Varying a minibinder against an ArnR1-like winged helix-turn-helix protein

The starting design is a 93-residue minibinder that lays its third and fourth helices against a helical surface of its target, an ArnR1-like winged helix-turn-helix domain-containing protein from Methanosarcinaceae. All structures and binding outcomes here are computed predictions, not laboratory measurements.

Target sequence: MMEEIDEIDLFLDSQVKTEKELMQEKCEKTYNAASSQTRRNIMRTVCFLGKRKVELLKETGLDEAALKFHTEILISADFLFQDEKGVYRLTELGLKVLPKL

Starting design: GKKELKKVFDDLVKLTKKNGSKKDVKNMKALKKEVLGMSKKQIHKNHKKIFLKLEDVIESVIKKNGGKAMILRKAFAVLILDLIIAFADVVNN

Predicted complex (target, then binder):
Amino acid sequence: MMEEIDEIDLFLDSQVKTEKELMQEKCEKTYNAASSQTRRNIMRTVCFLGKRKVELLKETGLDEAALKFHTEILISADFLFQDEKGVYRLTELGLKVLPKL
Amino acid sequence: GKKELKKVFDDLVKLTKKNGSKKDVKNMKALKKEVLGMSKKQIHKNHKKIFLKLEDVIESVIKKNGGKAMILRKAFAVLILDLIIAFADVVNN
């Protein structure tokens, strides 16, 4: 007699990444985020005091599309966030990485 | 640069010596030798493979230390972050 397999449970299990795969994805995001001189400069500009979008545009020389592209990568890597007032700030991880840039 | 990369790997070897088997240490030293022999281009091309090999050694060490696994995971995580940034620095210089 064949045991029935819950197809929904099998599908859900196939979507769960292993701990190794999750760690590798995090490492890759971190490497890619930190491998751009532009993104390293954005992090140095934001520093510990934070910066508004207008200040970042002025101080980095980036246009709005470029700033959006790079900040989204930094946010995805958990180096950067925008607070409730829209100020860009380094995360705890971003602050830890900053002296190594 | 390469000096920081060596320092991070020396720290990885030290942590592995303190907590792992002789085989774990041999594997970590072999990885250190392999990576330090790579050019900028090779580091960029191979960084994913290097991290996979590194993770294998780290998991081997952690499995041998159940009572302090979380402390060890945190210590290795700091060194992994340092290594990632050292790789990025080498590739960008």

From binder helix 3, His44 and His47 hydrogen bond to the target's Tyr31 and Glu28, respectively, and Asp56 forms a salt bridge with the target's Lys20. From helix 4, Ile84, Phe87 and Ala88 gather around the target's Tyr31, while Asp82 and Asp89 pair with the target's Lys100 and Arg40. Each variant is made from and compared with the reference, meaning the best design so far. Mutations are always in the binder.

Hypothetically, would changing lysine 48 to methionine and isoleucine 80 to leucine make binding worse or better?

Result: Neither, by prediction, so the starting design remains the reference. On helix 3, Met48 rests against the target's Glu28 as lysine does. On helix 4, Leu80 trades a faint contact with the target's Cys27 for packing on Met23. Binder Phe51 gains contacts with the target's Gln24 and Cys27, but binder Leu81 leaves the target's Leu93, so gains and losses may cancel.

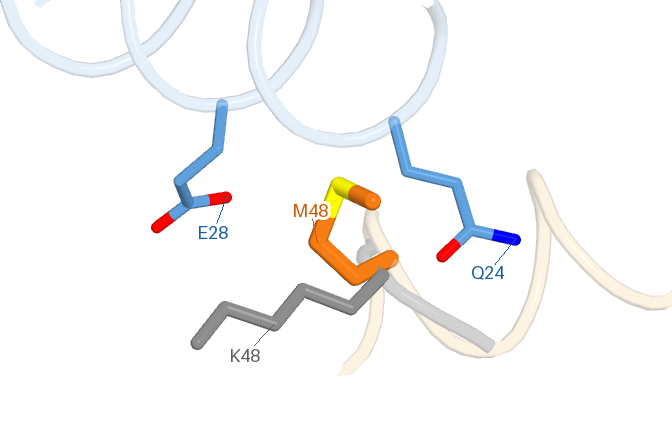
Lysine 48 to methionine beside the target's Gln24 and Glu28, with the old side chain gray, the new one orange and target residues blue. In every panel, a dashed line is a polar contact in that particular model; the discussion ignores those that don't recur across predictions.

True or false: changing leucine 52 to serine and isoleucine 85 to leucine would boost affinity.

Result: True, predicted affinity goes up, and this variant becomes the reference. On helix 3, Leu52 packs against the target's Gln24, whereas the small, polar serine only grazes Gln24 and Lys20. On helix 4, Leu85 keeps isoleucine's partners, the target's Val97 and Lys100. The contacts do not explain the gain, and neither mutation can be credited alone.

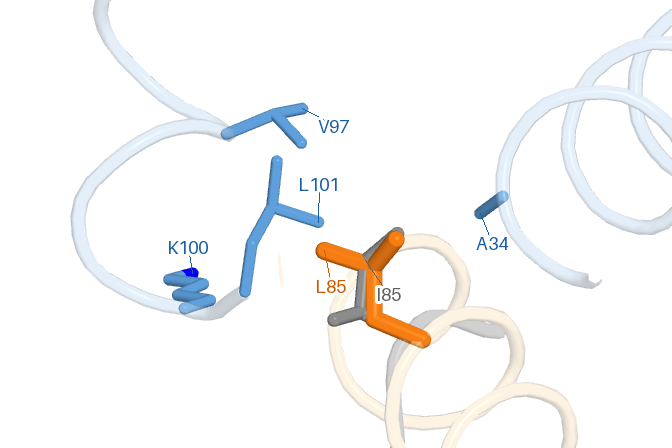
Isoleucine 85 to leucine, with the target's Ala34, Val97, Lys100 and Leu101.

Compare the leucine 81 to isoleucine variant with the reference: which binds more tightly?

Result: The reference is predicted to, and it stays. Its Leu81, on helix 4, leans on the target's Val97, while the variant cannot be placed reliably on the target. Isoleucine branches closer to the backbone and may fit this spot less well, but there are no dependable contacts to confirm that.

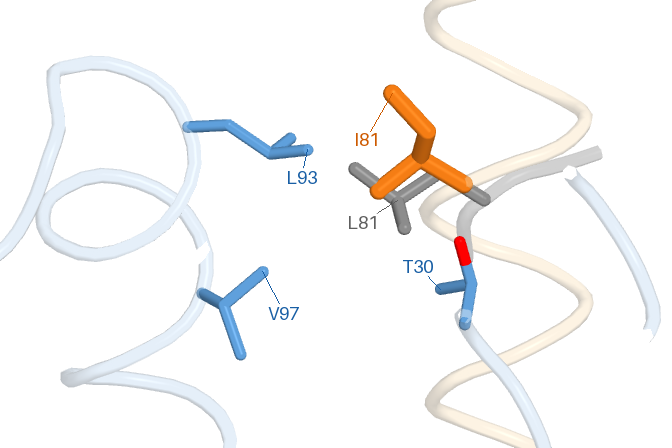
Leucine 81 to isoleucine, with the target's Thr30, Leu93 and Val97.

In what direction, if any, would changing glutamate 59 to leucine move binding?

Result: Sharply upward in the prediction, giving a new reference. Glu59, on helix 3, has no lasting target contact, but leucine settles against the target's Glu19, Lys20 and Met23. Even charged side chains have nonpolar stems, and together with methionine these probably form a patch that leucine can cover. Binder Phe51 also gains packing on the target's Cys27 and Tyr31, and binder Lys48 gains a backbone hydrogen bond with the target's Gln24.

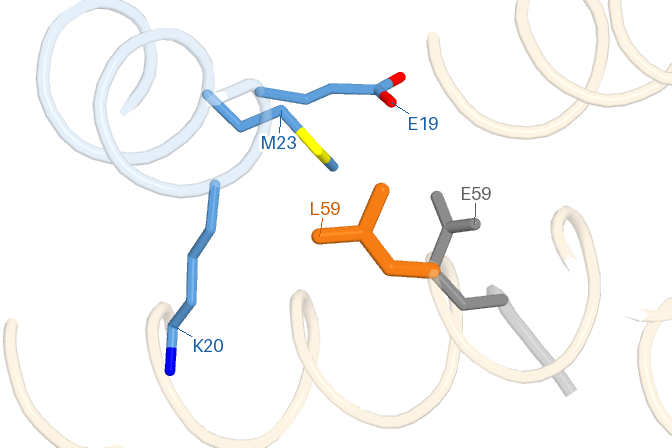
Glutamate 59 to leucine, with the target's Glu19, Lys20 and Met23.

For the arginine 73 to leucine variant, what is the direction of any change in binding?

Result: Downward: modelled binding deteriorates, and arginine stays. Arg73, on helix 4, forms a salt bridge with the target's Glu19, whereas leucine merely brushes Glu19 and Met23. The likely cost is giving up a charge pair with almost no packing in return.

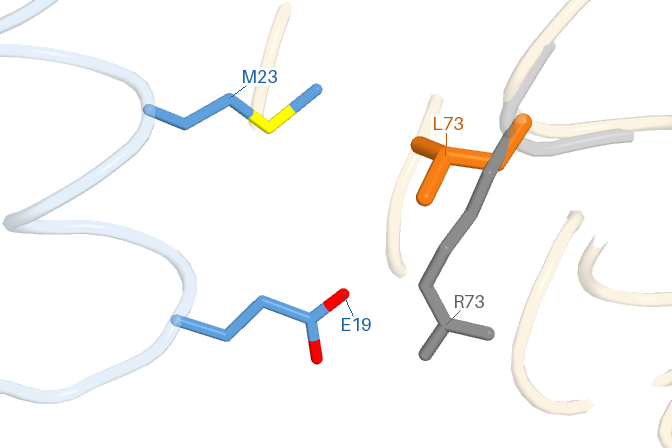
Arginine 73 to leucine, with the target's Glu19 and Met23.

Will changing arginine 73 to histidine and phenylalanine 87 to lysine let the binder engage the target more strongly?

Result: No, it is expected to bind far less strongly, and neither mutation is kept. In the reference, Arg73 pairs with the target's Glu19 and Phe87 lies against the target's Tyr31. The variant has no trustworthy bound arrangement. Histidine is shorter than arginine and mostly neutral, and lysine puts a charge in place of an aromatic ring, so either could be responsible.

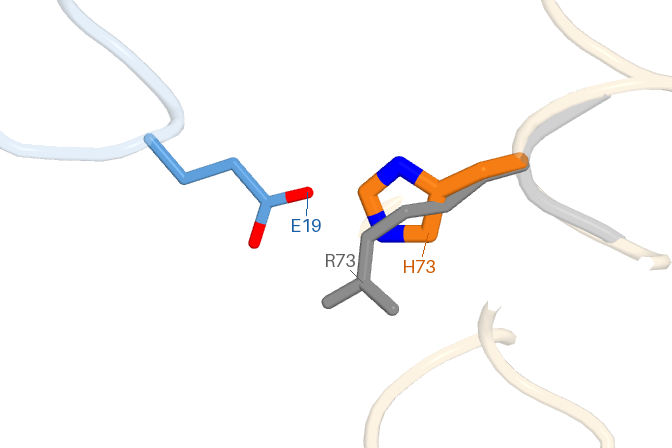
Arginine 73 to histidine near the target's Glu19, with the variant laid onto the reference's pose.

Hypothetically, would changing leucine 59 to tyrosine and aspartate 89 to glycine make binding worse or better?

Result: Far worse, as computed, so the reference stands. Tyr59 still meets the target's Glu19 and Lys20 but loses leucine's contact with Met23. Position 89 only skims the target's Arg40 before and after, although a flexible glycine could destabilize helix 4. Lost packing and a looser helix are both plausible, and this variant cannot separate them.

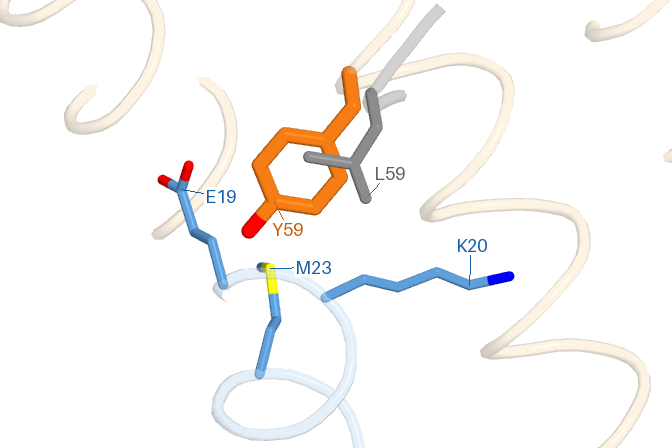
Leucine 59 to tyrosine, with the target's Glu19, Lys20 and Met23.

True or false: changing leucine 59 to lysine would boost affinity.

Result: False; predicted affinity drops steeply, and leucine stays. Lysine gives up the packing on the target's Glu19, Lys20 and Met23, retaining only a glancing contact with Lys20. Further along helix 3, backbone hydrogen bonds with the target's Gln24 vanish, and Phe51 leaves the target's Tyr31. Since glutamate also fares poorly here, the patch appears to prefer leucine's nonpolar surface to either charge.

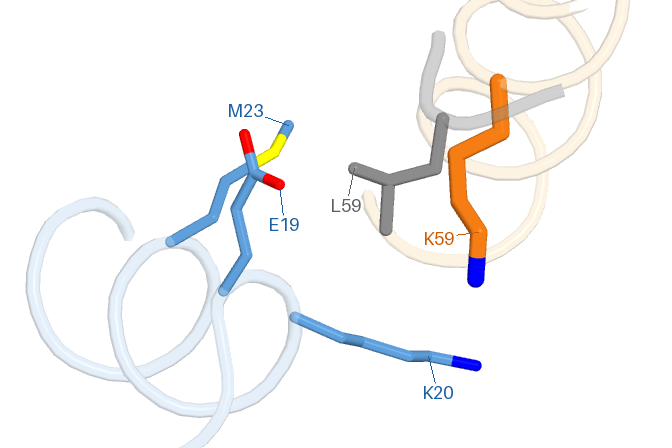
Leucine 59 to lysine, with the target's Glu19, Lys20 and Met23.

Compare the glutamate 55 to leucine variant with the reference: which binds more tightly?

Result: The variant is predicted to, and it becomes the reference. On helix 3, both side chains sit against the target's Lys20, Met23 and Gln24, though leucine gives up a hydrogen bond to the Gln24 backbone. Binder His44 also gains packing on the target's Tyr31. An uncharged residue may fill this space without the cost of partly stripping water from a carboxylate.

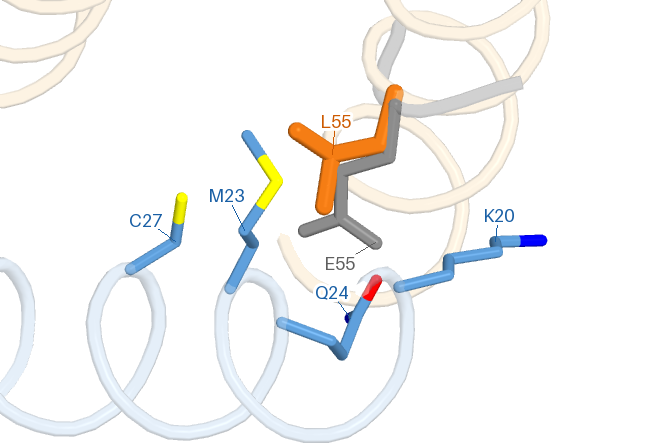
Glutamate 55 to leucine, with the target's Lys20, Met23, Gln24 and Cys27.

In what direction, if any, would changing glutamate 4 to arginine and alanine 88 to valine move binding?

Result: Upward, by prediction, and both mutations join the reference. On helix 1, Glu4 has no steady partner, while Arg4 hydrogen bonds to the backbone of the target's Lys100. On helix 4, the larger Val88 keeps alanine's contacts with the target's Ala34 and Ser35 and adds Tyr31. Either mutation may supply the gain, which comes even though binder Asp89 loses a salt bridge with the target's Arg40 and binder Asn92 loses a hydrogen bond to the target's Ser35.

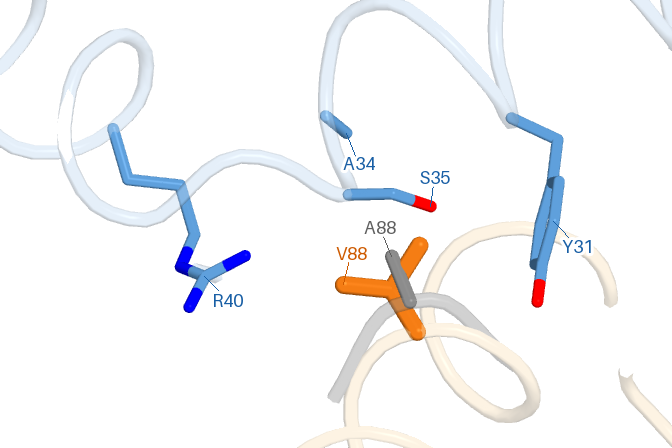
Alanine 88 to valine, with the target's Tyr31, Ala34, Ser35 and Arg40.

For the lysine 48 to arginine variant, what is the direction of any change in binding?

Result: No change is predicted, and lysine stays. Arginine preserves the backbone hydrogen bond with the target's Gln24 and the packing on Glu28, and adds a salt bridge to Glu28. Water competes for charged groups, which may be why this extra pair brings no clear benefit.

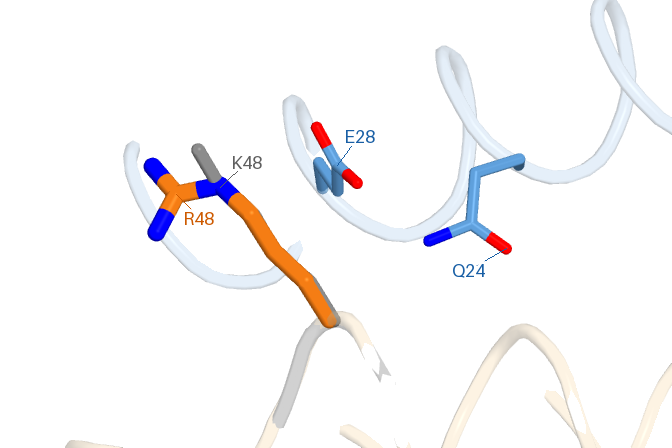
Lysine 48 to arginine, with the target's Gln24 and Glu28.

Will changing leucine 55 to asparagine let the binder engage the target more strongly?

Result: No, modelled binding is about as strong, so leucine remains. Asparagine still lies against the target's Lys20 and Met23 and replaces packing on Gln24 with a hydrogen bond, while binder Ile58 picks up the target's Met23. This suggests that leucine's advantage over glutamate owes more to being neutral than to being hydrophobic.

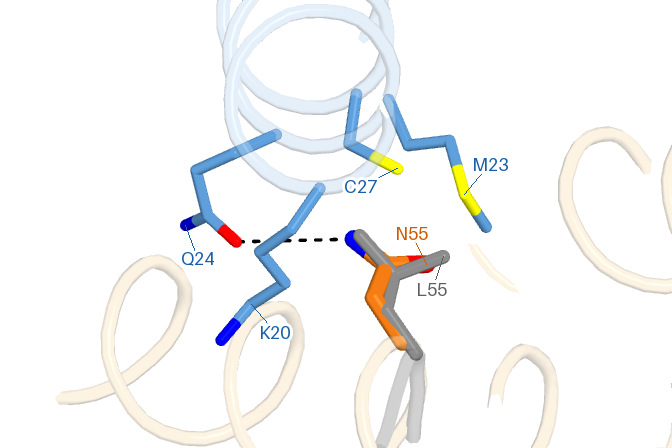
Leucine 55 to asparagine, with the target's Lys20, Met23, Gln24 and Cys27.

Hypothetically, would changing isoleucine 80 to tryptophan and valine 91 to phenylalanine make binding worse or better?

Result: Worse, as computed, and both helix 4 mutations are dropped. Trp80 presses on the target's Met23 and Cys27, which isoleucine hardly reaches, while position 91 only brushes the target's Tyr31 with either side chain. The contacts do not account for the loss, though added bulk at either position might strain the fit.

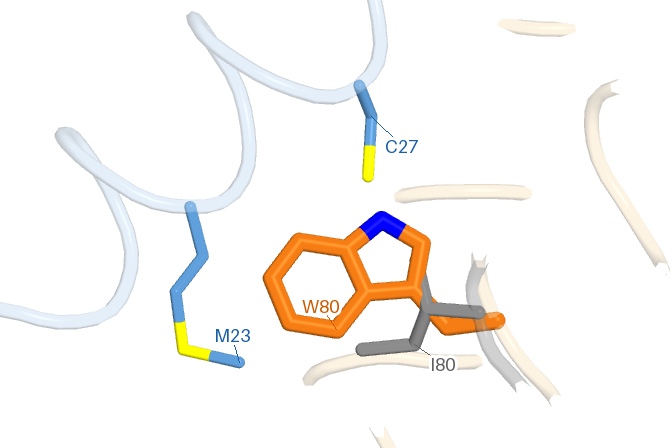
Isoleucine 80 to tryptophan, with the target's Met23 and Cys27.

True or false: changing isoleucine 84 to phenylalanine would boost affinity.

Result: False; predicted affinity falls a long way, and isoleucine stays. Ile84, on helix 4, nests against the target's Cys27, Thr30 and Tyr31. Phenylalanine leaves Cys27 and extends to the target's Ala34, Phe79 and Val97. Meanwhile, binder Phe51 loses the target's Glu28 and Tyr31, and binder Arg4 loses its hydrogen bond and sits near the like charge of the target's Lys100. The ring touches more residues but seems to push the surrounding interface out of place.

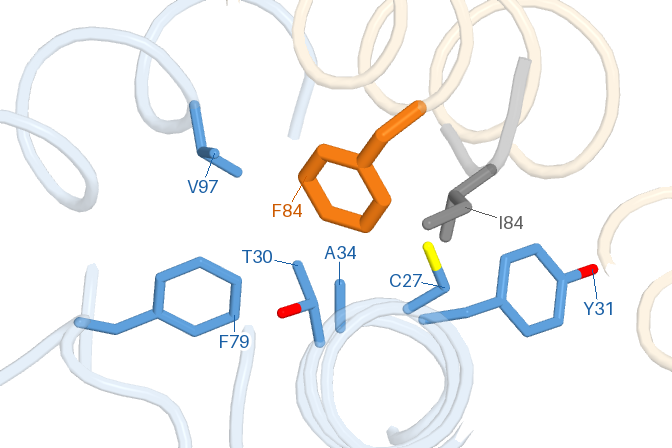
Isoleucine 84 to phenylalanine, with the target's Cys27, Thr30, Tyr31, Ala34, Phe79 and Val97.

Compare the phenylalanine 51 to leucine variant with the reference: which binds more tightly?

Result: Neither; they look equivalent in the prediction, and phenylalanine is retained. Phe51, on helix 3, covers the target's Cys27, Glu28 and Tyr31, whereas leucine just grazes Cys27. Backbone hydrogen bonds with the target's Gln24 also disappear. A new hydrogen bond from binder His47 to the target's Glu28 may compensate, but the contacts do not fully explain the tie.

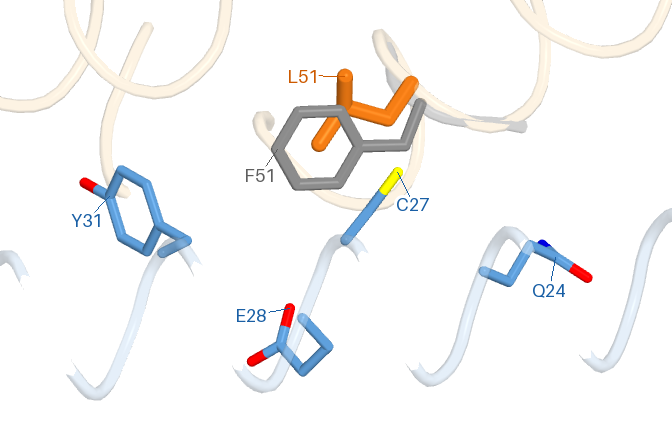
Phenylalanine 51 to leucine, with the target's Gln24, Cys27, Glu28 and Tyr31.

In what direction, if any, would changing serine 52 to aspartate and arginine 73 to tyrosine move binding?

Result: Predicted binding stays put, and so does the reference. Asp52 turns serine's hydrogen bond with the target's Lys20 into a salt bridge. Tyr73 exchanges the salt bridge with the target's Glu19 for packing on Met23, and binder Leu59 also loses touch with that glutamate. Either the new charge pair or the ring's packing could offset the loss of arginine.

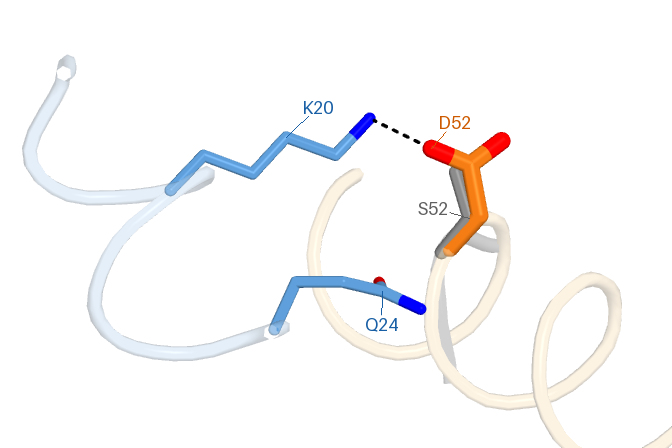
Serine 52 to aspartate, with the target's Lys20 and Gln24.

The best design overall carries glutamate 4 to arginine, leucine 52 to serine, glutamate 55 to leucine, glutamate 59 to leucine, isoleucine 85 to leucine and alanine 88 to valine. It is predicted to bind far better than the start, with a confidently modelled interface.

Final design: GKKRLKKVFDDLVKLTKKNGSKKDVKNMKALKKEVLGMSKKQIHKNHKKIFSKLLDVILSVIKKNGGKAMILRKAFAVLILDLILAFVDVVNN

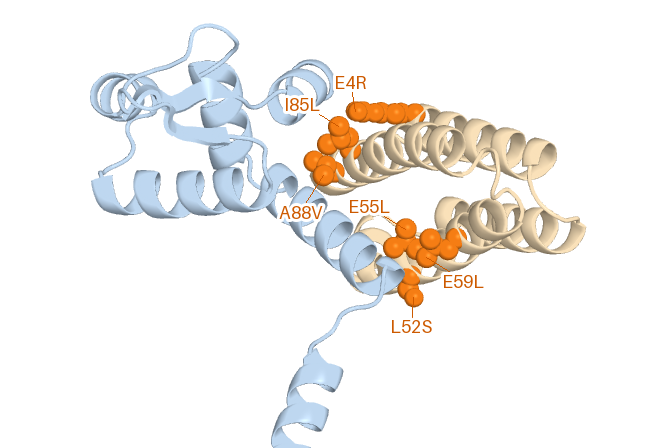
The final complex, with the target pale blue, the binder pale orange and side chains that differ from the start as orange spheres.

Against this target, the predictions favor close nonpolar packing from two binder helices. On helix 3, the clearest preference is for leucine at 59, covering the target's Glu19, Lys20 and Met23, with a neutral side chain such as leucine or asparagine at 55. Positions 48 and 51 tolerate the alternatives tried. On helix 4, they favor isoleucine at 84 against the target's Cys27, Thr30 and Tyr31, leucine at 81 against its Val97, and arginine over leucine at 73 opposite its Glu19. The binder's Arg4, Ser52, Leu85, Phe87 and Val88 also belong to the favored design, though their support comes only from paired mutations.

The predictions argue against a charge at binder position 59, glutamate at 55, isoleucine at 81 and phenylalanine at 84, and less certainly against large rings at 80 and 91. They favor side chains that fit their space over those that simply touch more of the target.